# Editing an antibody Fv against putative pterin-4-alpha-carbinolamine dehydratase

The target is putative pterin-4-alpha-carbinolamine dehydratase.

Target sequence (residues named without a prefix): MDLTRKKCLPCQGGESKLKPSEIEKYLSEINTNWKLKGPPDKIVKEFEFKDFMEAIDFVNKVAGLAEKEGHHPDIYIHNYKKVQIELLTHEIGGLHENDFIMAAKIEKLKTLLEET

Starting Fv (H: for heavy and L: for light, each chain numbered sequentially): VH: EVQLQQSGAELVRAGSSVKMSCKASGYTFTSYPINWVKQRPGQGLEWIGYINPGKGKIKYNEKFKGKTTLTVDKSSSTAYMQLRSLTSEDSAVYFCARMVIGYDTIAFDYWGQGTTLTVSS VL: DIQMTQTTSSLSASLGDRVTISCRASQDIGKYLNWYQQKPDGTVKLLIYYASELESGVPSRFSGSGSGTDYSLTISNLEQEDIATYFCQQYDTLPFTFGGGTKLEIK

Predicted complex (target, then binder):
Amino acid sequence: MDLTRKKCLPCQGGESKLKPSEIEKYLSEINTNWKLKGPPDKIVKEFEFKDFMEAIDFVNKVAGLAEKEGHHPDIYIHNYKKVQIELLTHEIGGLHENDFIMAAKIEKLKTLLEET
Amino acid sequence: EVQLQQSGAELVRAGSSVKMSCKASGYTFTSYPINWVKQRPGQGLEWIGYINPGKGKIKYNEKFKGKTTLTVDKSSSTAYMQLRSLTSEDSAVYFCARMVIGYDTIAFDYWGQGTTLTVSS
Amino acid sequence: DIQMTQTTSSLSASLGDRVTISCRASQDIGKYLNWYQQKPDGTVKLLIYYASELESGVPSRFSGSGSGTDYSLTISNLEQEDIATYFCQQYDTLPFTFGGGTKLEIK
Repeated sequence: MDLTRKKCLPCQGGESKLKPSEIEKYLSEINTNWKLKGPPDKIVKEFEFKDFMEAIDFVNKVAGLAEKEGHHPDIYIHNYKKVQIELLTHEIGGLHENDFIMAAKIEKLKTLLEET
Repeated sequence: EVQLQQSGAELVRAGSSVKMSCKASGYTFTSYPINWVKQRPGQGLEWIGYINPGKGKIKYNEKFKGKTTLTVDKSSSTAYMQLRSLTSEDSAVYFCARMVIGYDTIAFDYWGQGTTLTVSS
Repeated sequence: DIQMTQTTSSLSASLGDRVTISCRASQDIGKYLNWYQQKPDGTVKLLIYYASELESGVPSRFSGSGSGTDYSLTISNLEQEDIATYFCQQYDTLPFTFGGGTKLEIK
């Protein structure tokens, strides 16, 4: 399944957070260095760039994606060229499919910026 | 205002080479890749490749690899395309275009006016 | 390479008409599709990106739609200035490829 072609949907009341087996399946689908952290369950990845301006450009593009999808990561710029992205769904106190949709789209964006 | 000003029409002999230019103004040249596009009557539009003046990345359409060389001069904010071993098939209008990259967008948001190349036998 | 097909190469319509131009991709391109307008003098302008997003400064009578392999550009309330050739372009997979163009004439 190609997560980058899905859209984040509003998380409605009554939805359950993903179980560990579901999380492992999603992590394998994005096939990158996202780490499971918690509690509460969240996925975290750090990206490194050539310089500060490339890091800022990436953050601005992630911000645009987050606004379009209605699902916002925590973003931490540090050491002038490093960006840590953290994803969870606060409404359910854990991970939802939306978190993995966002992770996949952020990875596609990172690849696009590397290739252009 | 963003502008891409291309060099003038060229009339050249088959077998020779030509180098055409695309001068950018009104924006930070090194922040956007420049694409080149070929248009022959009845053939539509063909993407040739792009060059990123800031990062130095170059990508060619495989069809044009070996035919074309893309370069830039950052000090003059100018992109260049050289075509070699010209044949009548190279007779066309050639465009440069700026590439904007967003989170789910790649688009050519500003185009030059085009350079007409005529290859005579 | 992904082939982009605009089966209608030429189209005539009257001022005020609603016109739809079709574009088909040889595979699912995930809405990674742009529309460009080329005026008779040769100038090219971006109209629509990401299948349906209107570029800044483009009149709202232009709209784009579609998903998967089938896409369209709609011009409502056709005006004289809309005489042009319209090209779709996919950006899902390199090389970027364009449709063959649809020339719009006003009758």

All structures here are computed, so every effect on binding is a prediction and not a measurement.

## Mutant 1: H:I106V

What happens when H:I106 in CDR-H3 is shortened to valine?

Prediction: H:I106V is expected to be a stronger binder than the starting design. Isoleucine and valine both rest against target L112, so the hydrophobic pairing survives with one carbon fewer. The smaller side chain may fit more comfortably, though the contacts do not show why. This mutant becomes the incumbent, the design on which further edits are made and judged.

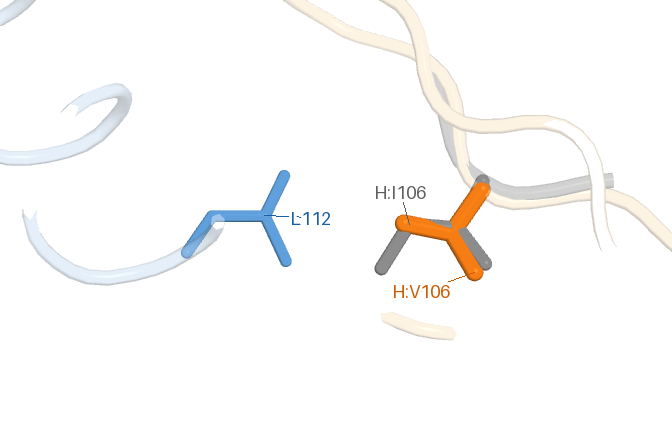
H:I106V beside target L112, with the old side chain in gray, the new one in orange and the target in blue. The close-ups each come from a single predicted structure, whose polar contacts are dashed; only those that persist from model to model count as bonds in the text.

## Mutant 2: H:S31N

Does it matter whether CDR-H1 carries serine or asparagine at H:31?

Prediction: H:S31N is predicted to be neutral. Neither residue makes lasting contact with the target. Elsewhere, the hydrogen bond from L:Y32 to target K108 disappears at no evident cost. The incumbent keeps serine.

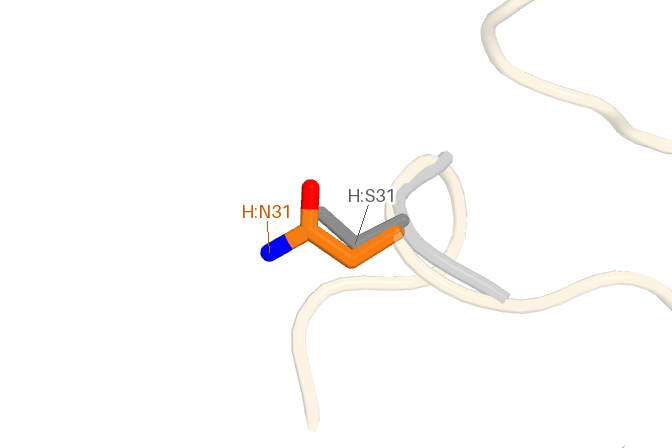
H:S31N, with no target residue near enough to draw.

## Mutant 3: L:D92Y

How does tyrosine compare with aspartate at L:92 in CDR-L3?

Prediction: L:D92Y is strongly disfavored by the calculation. In the incumbent, L:D92 forms salt bridges with target R5 and K108. Tyrosine lies against R5 and hydrogen-bonds to it, but carries no charge and no longer engages K108. These basic target residues probably need an acidic partner, and aspartate stays.

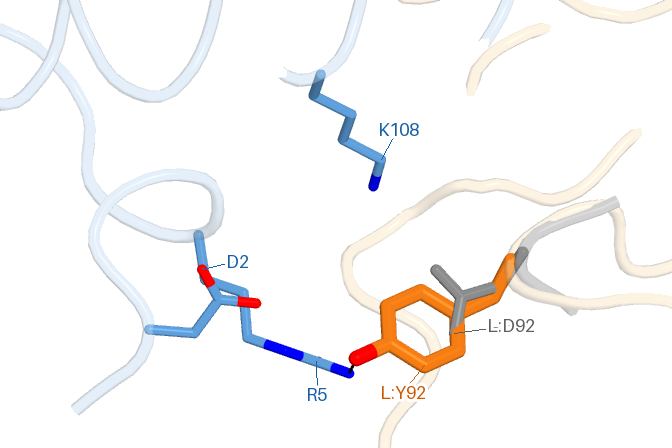
L:D92Y with target D2, R5 and K108.

## Mutant 4: L:Y32E

What follows from replacing L:Y32 in CDR-L1 with glutamate?

Prediction: L:Y32E leaves predicted binding about the same. Tyrosine lies along target K108 and hydrogen-bonds to it, whereas glutamate forms a salt bridge with it. Either chemistry suits a lysine, with its hydrocarbon stem and charged tip. The edit is not carried forward.

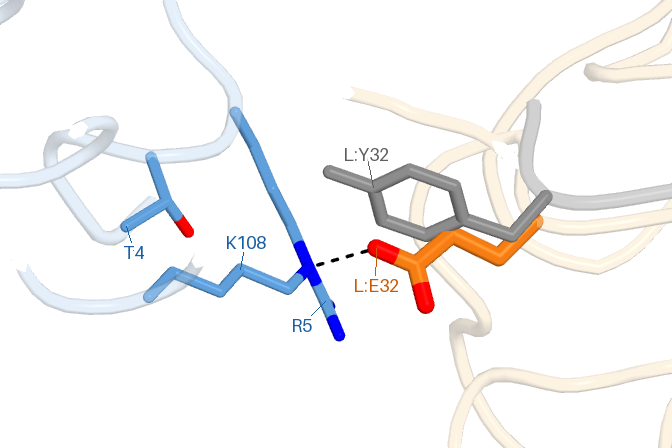
L:Y32E with target T4, R5 and K108.

## Mutant 5: H:G102N

What does an asparagine side chain do in place of H:G102 in CDR-H3?

Prediction: H:G102N is predicted to impair binding. Both residues only graze target K61, L109 and L112, but neighboring H:Y103 changes partners. It leaves target G64 and K68, settles against K105 and K108, and hydrogen-bonds to the backbone of T4. This rearrangement may account for the penalty despite the new contacts. Glycine is retained.

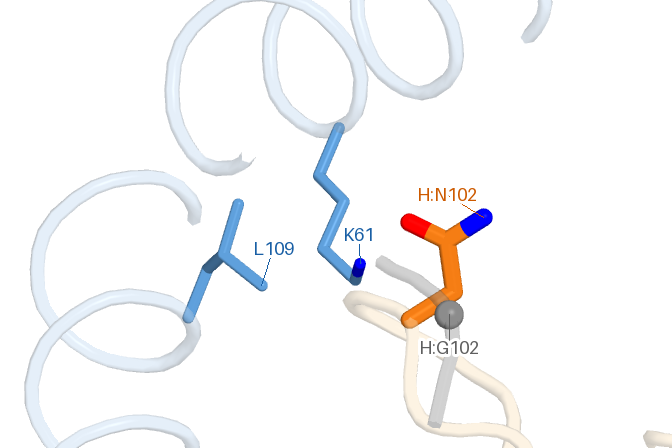
H:G102N with target K61 and L109.

## Mutant 6: L:P95Q

How does the design respond when L:P95 in CDR-L3 becomes glutamine?

Prediction: L:P95Q is predicted to improve binding. Neither proline nor glutamine touches the target steadily, but adjacent L:L94 now nestles against target L112, E115 and T116. Removing proline's backbone constraint plausibly lets the loop bring this leucine into reach. The incumbent now carries H:I106V and L:P95Q.

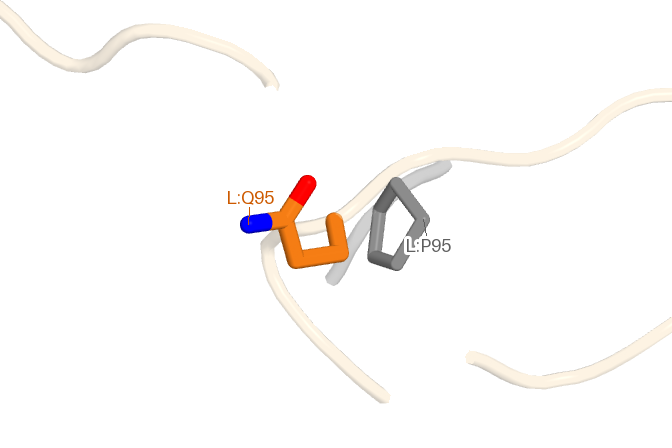
L:P95Q, with no target residue close enough to show.

## Mutant 7: H:Y50A

What is the effect of trimming H:Y50 in CDR-H2 to alanine?

Prediction: H:Y50A is expected to be a weaker binder. Tyrosine hydrogen-bonds to the backbone of target E115 and presses against T116, while alanine makes no steady contact. The hydrogen bond between L:Y32 and target K108 also goes. Losing hold of the end of the target chain is the likely cost, and tyrosine stays.

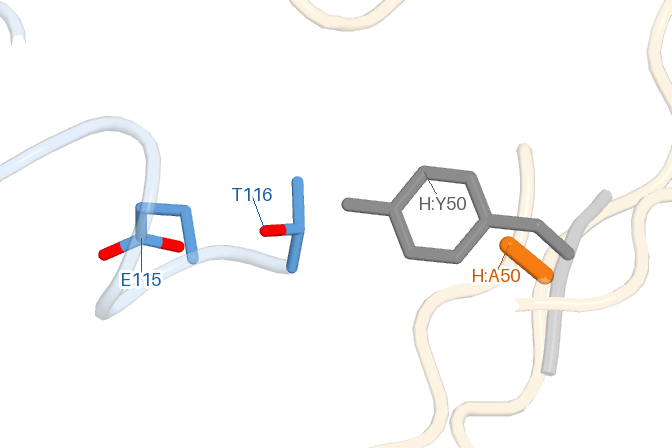
H:Y50A with target E115 and T116.

## Mutant 8: H:K57R

How does arginine compare with lysine at H:57 in CDR-H2?

Prediction: The calculation has no clear preference between H:K57R and the incumbent. Arginine preserves lysine's packing against target E115 and T116 and adds a hydrogen bond to the backbone of E114. That bond may merely replace one to water, for little net gain. Lysine remains.

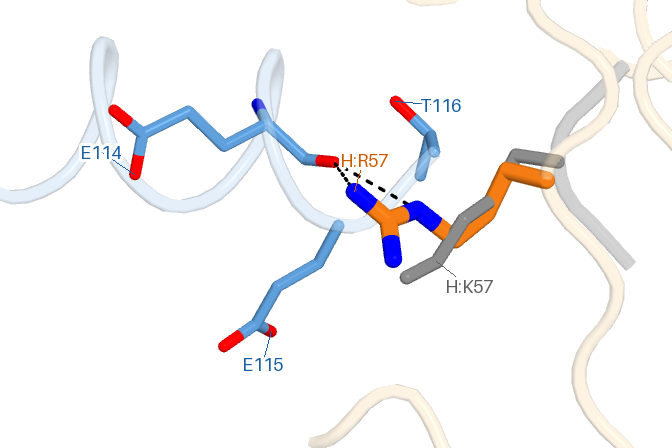
H:K57R with target E114, E115 and T116.

## Mutant 9: H:Y50W

What if H:Y50 in CDR-H2 becomes the larger aromatic, tryptophan?

Prediction: The predicted effect of H:Y50W is negative. Tryptophan still meets target T116 but lacks tyrosine's hydrogen bond to the E115 backbone. L:L94 also loses its packing against target E115 and T116, which suggests that the bulkier ring disturbs a site shared by both binder chains. The edit is dropped.

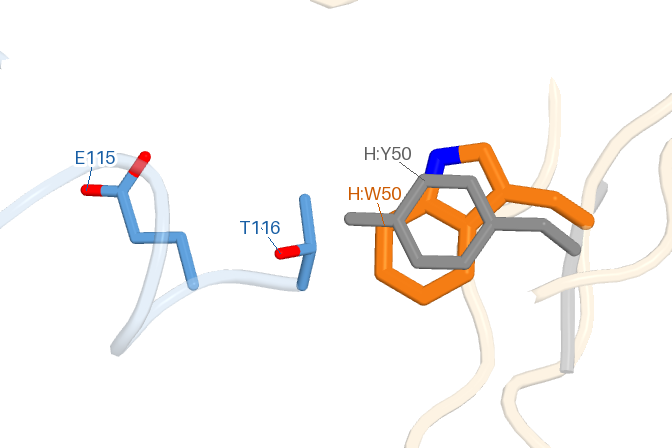
H:Y50W with target E115 and T116.

## Mutant 10: L:Y50W

What does tryptophan do in place of the light chain's L:Y50, in CDR-L2?

Prediction: L:Y50W is expected to bind about as well as the incumbent. Tyrosine only brushes target K68, and the larger ring packs against it more fully. Extra contact with this flexible lysine appears to be worth little, so the incumbent is unchanged.

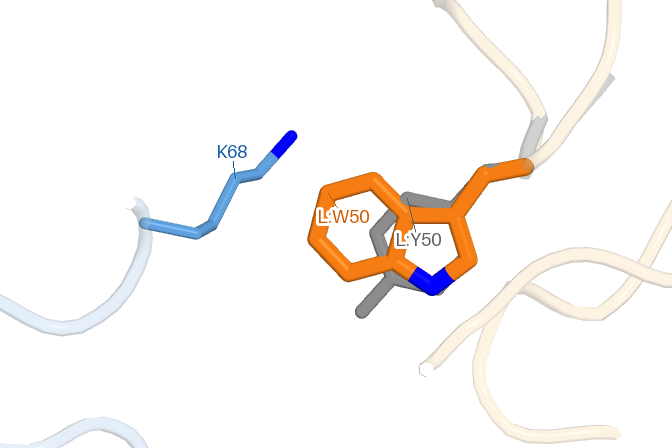
L:Y50W with target K68.

## Mutant 11: L:Y32M

How does methionine fare as a replacement for L:Y32 in CDR-L1?

Prediction: The predicted effect of L:Y32M is negligible. Methionine gives up tyrosine's hydrogen bond to target K108 and keeps only a glancing contact. Together with L:Y32E, this suggests that neither the ring nor a polar link to K108 is essential here. The incumbent keeps tyrosine.

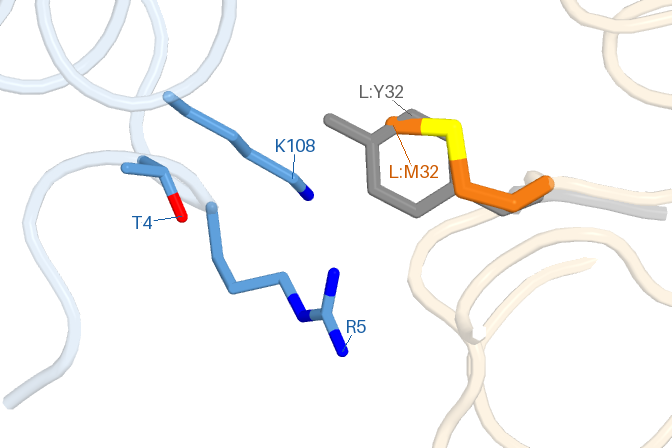
L:Y32M with target T4, R5 and K108.

## Mutant 12: L:K31E

What comes of reversing the charge of L:K31 in CDR-L1 with glutamate?

Prediction: L:K31E is predicted to be neutral. Lysine has no persistent target contact, and glutamate just reaches target K7 without forming a salt bridge. The hydrogen bond from L:Y32 to target K108 is lost. L:31 seems too peripheral for its charge to count for much, and the edit is not kept.

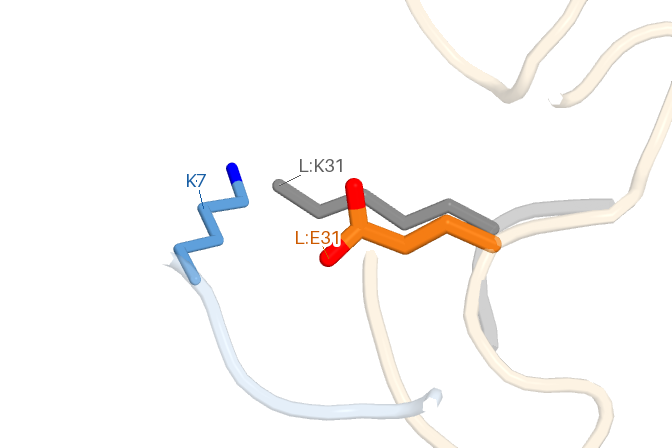
L:K31E with target K7.

## Mutant 13: H:G102D

What happens when aspartate takes the place of H:G102 in CDR-H3?

Prediction: Computed binding is essentially unchanged by H:G102D. Like glycine, aspartate only skims target K61, L109 and L112, and no salt bridge to K61 appears. H:Y103 keeps its partners, which fits the idea that asparagine's penalty comes from shifting that tyrosine and not simply from adding a side chain. Glycine stays.

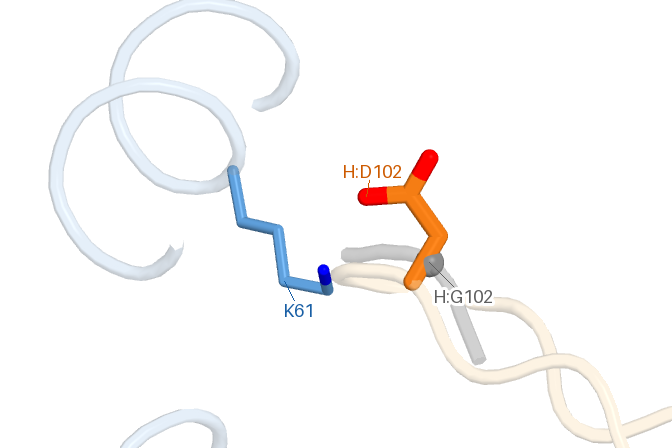
H:G102D with target K61.

## Mutant 14: H:Y50R

How does arginine perform in place of H:Y50 in CDR-H2?

Prediction: H:Y50R is disfavored by the calculation. Arginine retains the hydrogen bond to the backbone of target E115 but not the packing against T116. H:K57 also comes away from T116, and L:L94 from E115 and T116. Among the residues tried here, only tyrosine combines the hydrogen bond with packing, which probably explains its advantage. It remains in place.

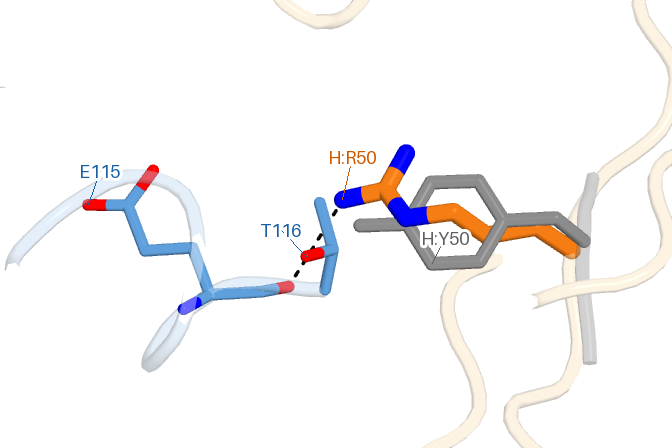
H:Y50R with target E115 and T116.

## Mutant 15: L:Y50H

What is the effect of histidine's smaller ring at L:Y50 in CDR-L2?

Prediction: L:Y50H is predicted neither to improve nor to impair binding. Histidine, like tyrosine, makes only marginal contact with target K68. With smaller and larger rings alike tolerated, this position appears to contribute little. The incumbent stands.

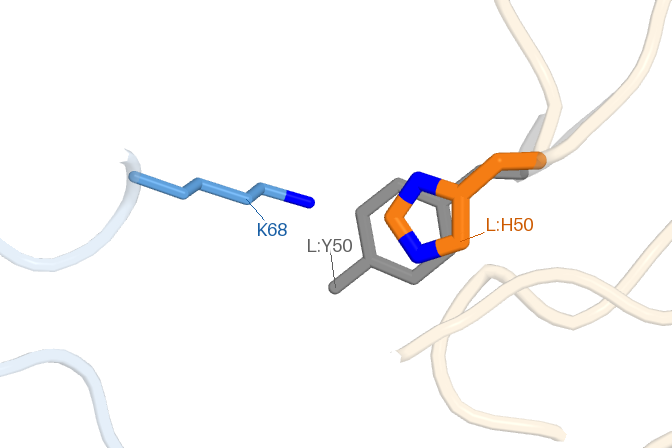
L:Y50H with target K68.

## Mutant 16: L:L94D

What follows when L:L94 in CDR-L3 becomes aspartate?

Prediction: L:L94D is predicted to be highly deleterious. Leucine sits against target L112, E115 and T116, whereas aspartate holds no steady contact. The salt bridge from L:D92 to target K108 is lost too. A carboxylate is probably ill suited to a spot beside hydrophobic L112 and acidic E115, and the disturbance seems to spread along the loop. Leucine is retained.

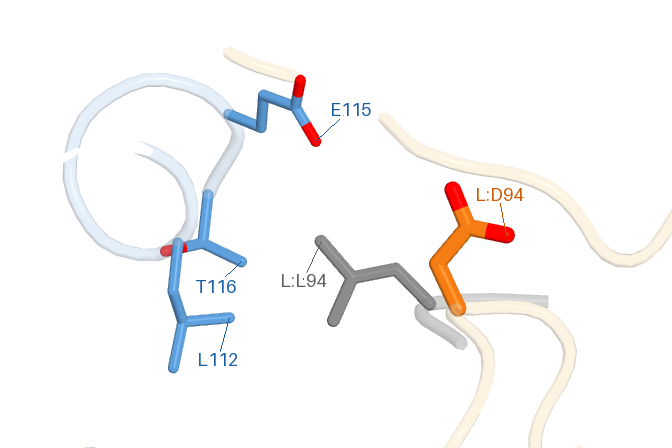
L:L94D with target L112, E115 and T116.

## The resulting design

The best design overall carries H:I106V and L:P95Q. It is expected to be a much stronger binder than the starting Fv, and its interface is modeled with confidence.

Final sequence: VH: EVQLQQSGAELVRAGSSVKMSCKASGYTFTSYPINWVKQRPGQGLEWIGYINPGKGKIKYNEKFKGKTTLTVDKSSSTAYMQLRSLTSEDSAVYFCARMVIGYDTVAFDYWGQGTTLTVSS VL: DIQMTQTTSSLSASLGDRVTISCRASQDIGKYLNWYQQKPDGTVKLLIYYASELESGVPSRFSGSGSGTDYSLTISNLEQEDIATYFCQQYDTLQFTFGGGTKLEIK

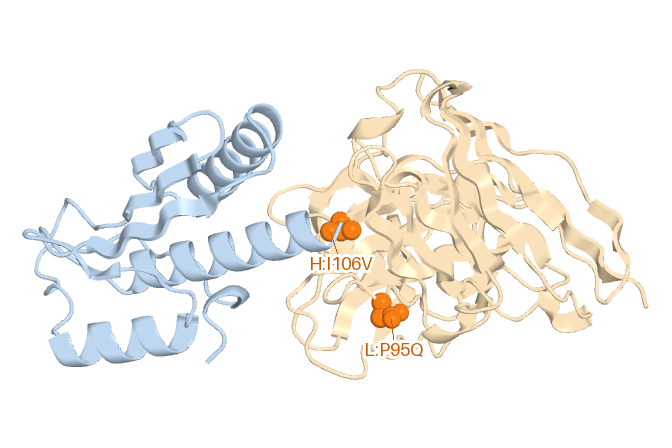
The whole final complex, with the target in pale blue, the binder in pale orange and the side chains changed by H:I106V and L:P95Q as orange spheres.

## What this target wants from a binder

The predictions favor a binder that closes around target L112 through T116, at the end of the chain. That means a hydrophobic side chain such as leucine at L:94, helped by glutamine instead of proline at L:95, and valine in preference to isoleucine at H:106. At H:50 they favor tyrosine, which supplies both packing and a hydrogen bond to the target backbone. They also favor an acidic residue at L:92, facing target R5 and K108.

In the final model, H:N52 and H:K55 hydrogen-bond to the target backbone, H:I101 covers target L112 and T116, H:Y103 lies on target G64, L65 and K68, and H:D104 forms a salt bridge with K68. No mutant edits these binder positions, so their best side chains remain unknown.

The calculations argue against removing the charge at L:92, placing an acid at L:94, replacing H:Y50 or introducing asparagine at H:102. The edits tried at H:31, H:57, L:31, L:32 and L:50 make little predicted difference, even when they add a contact.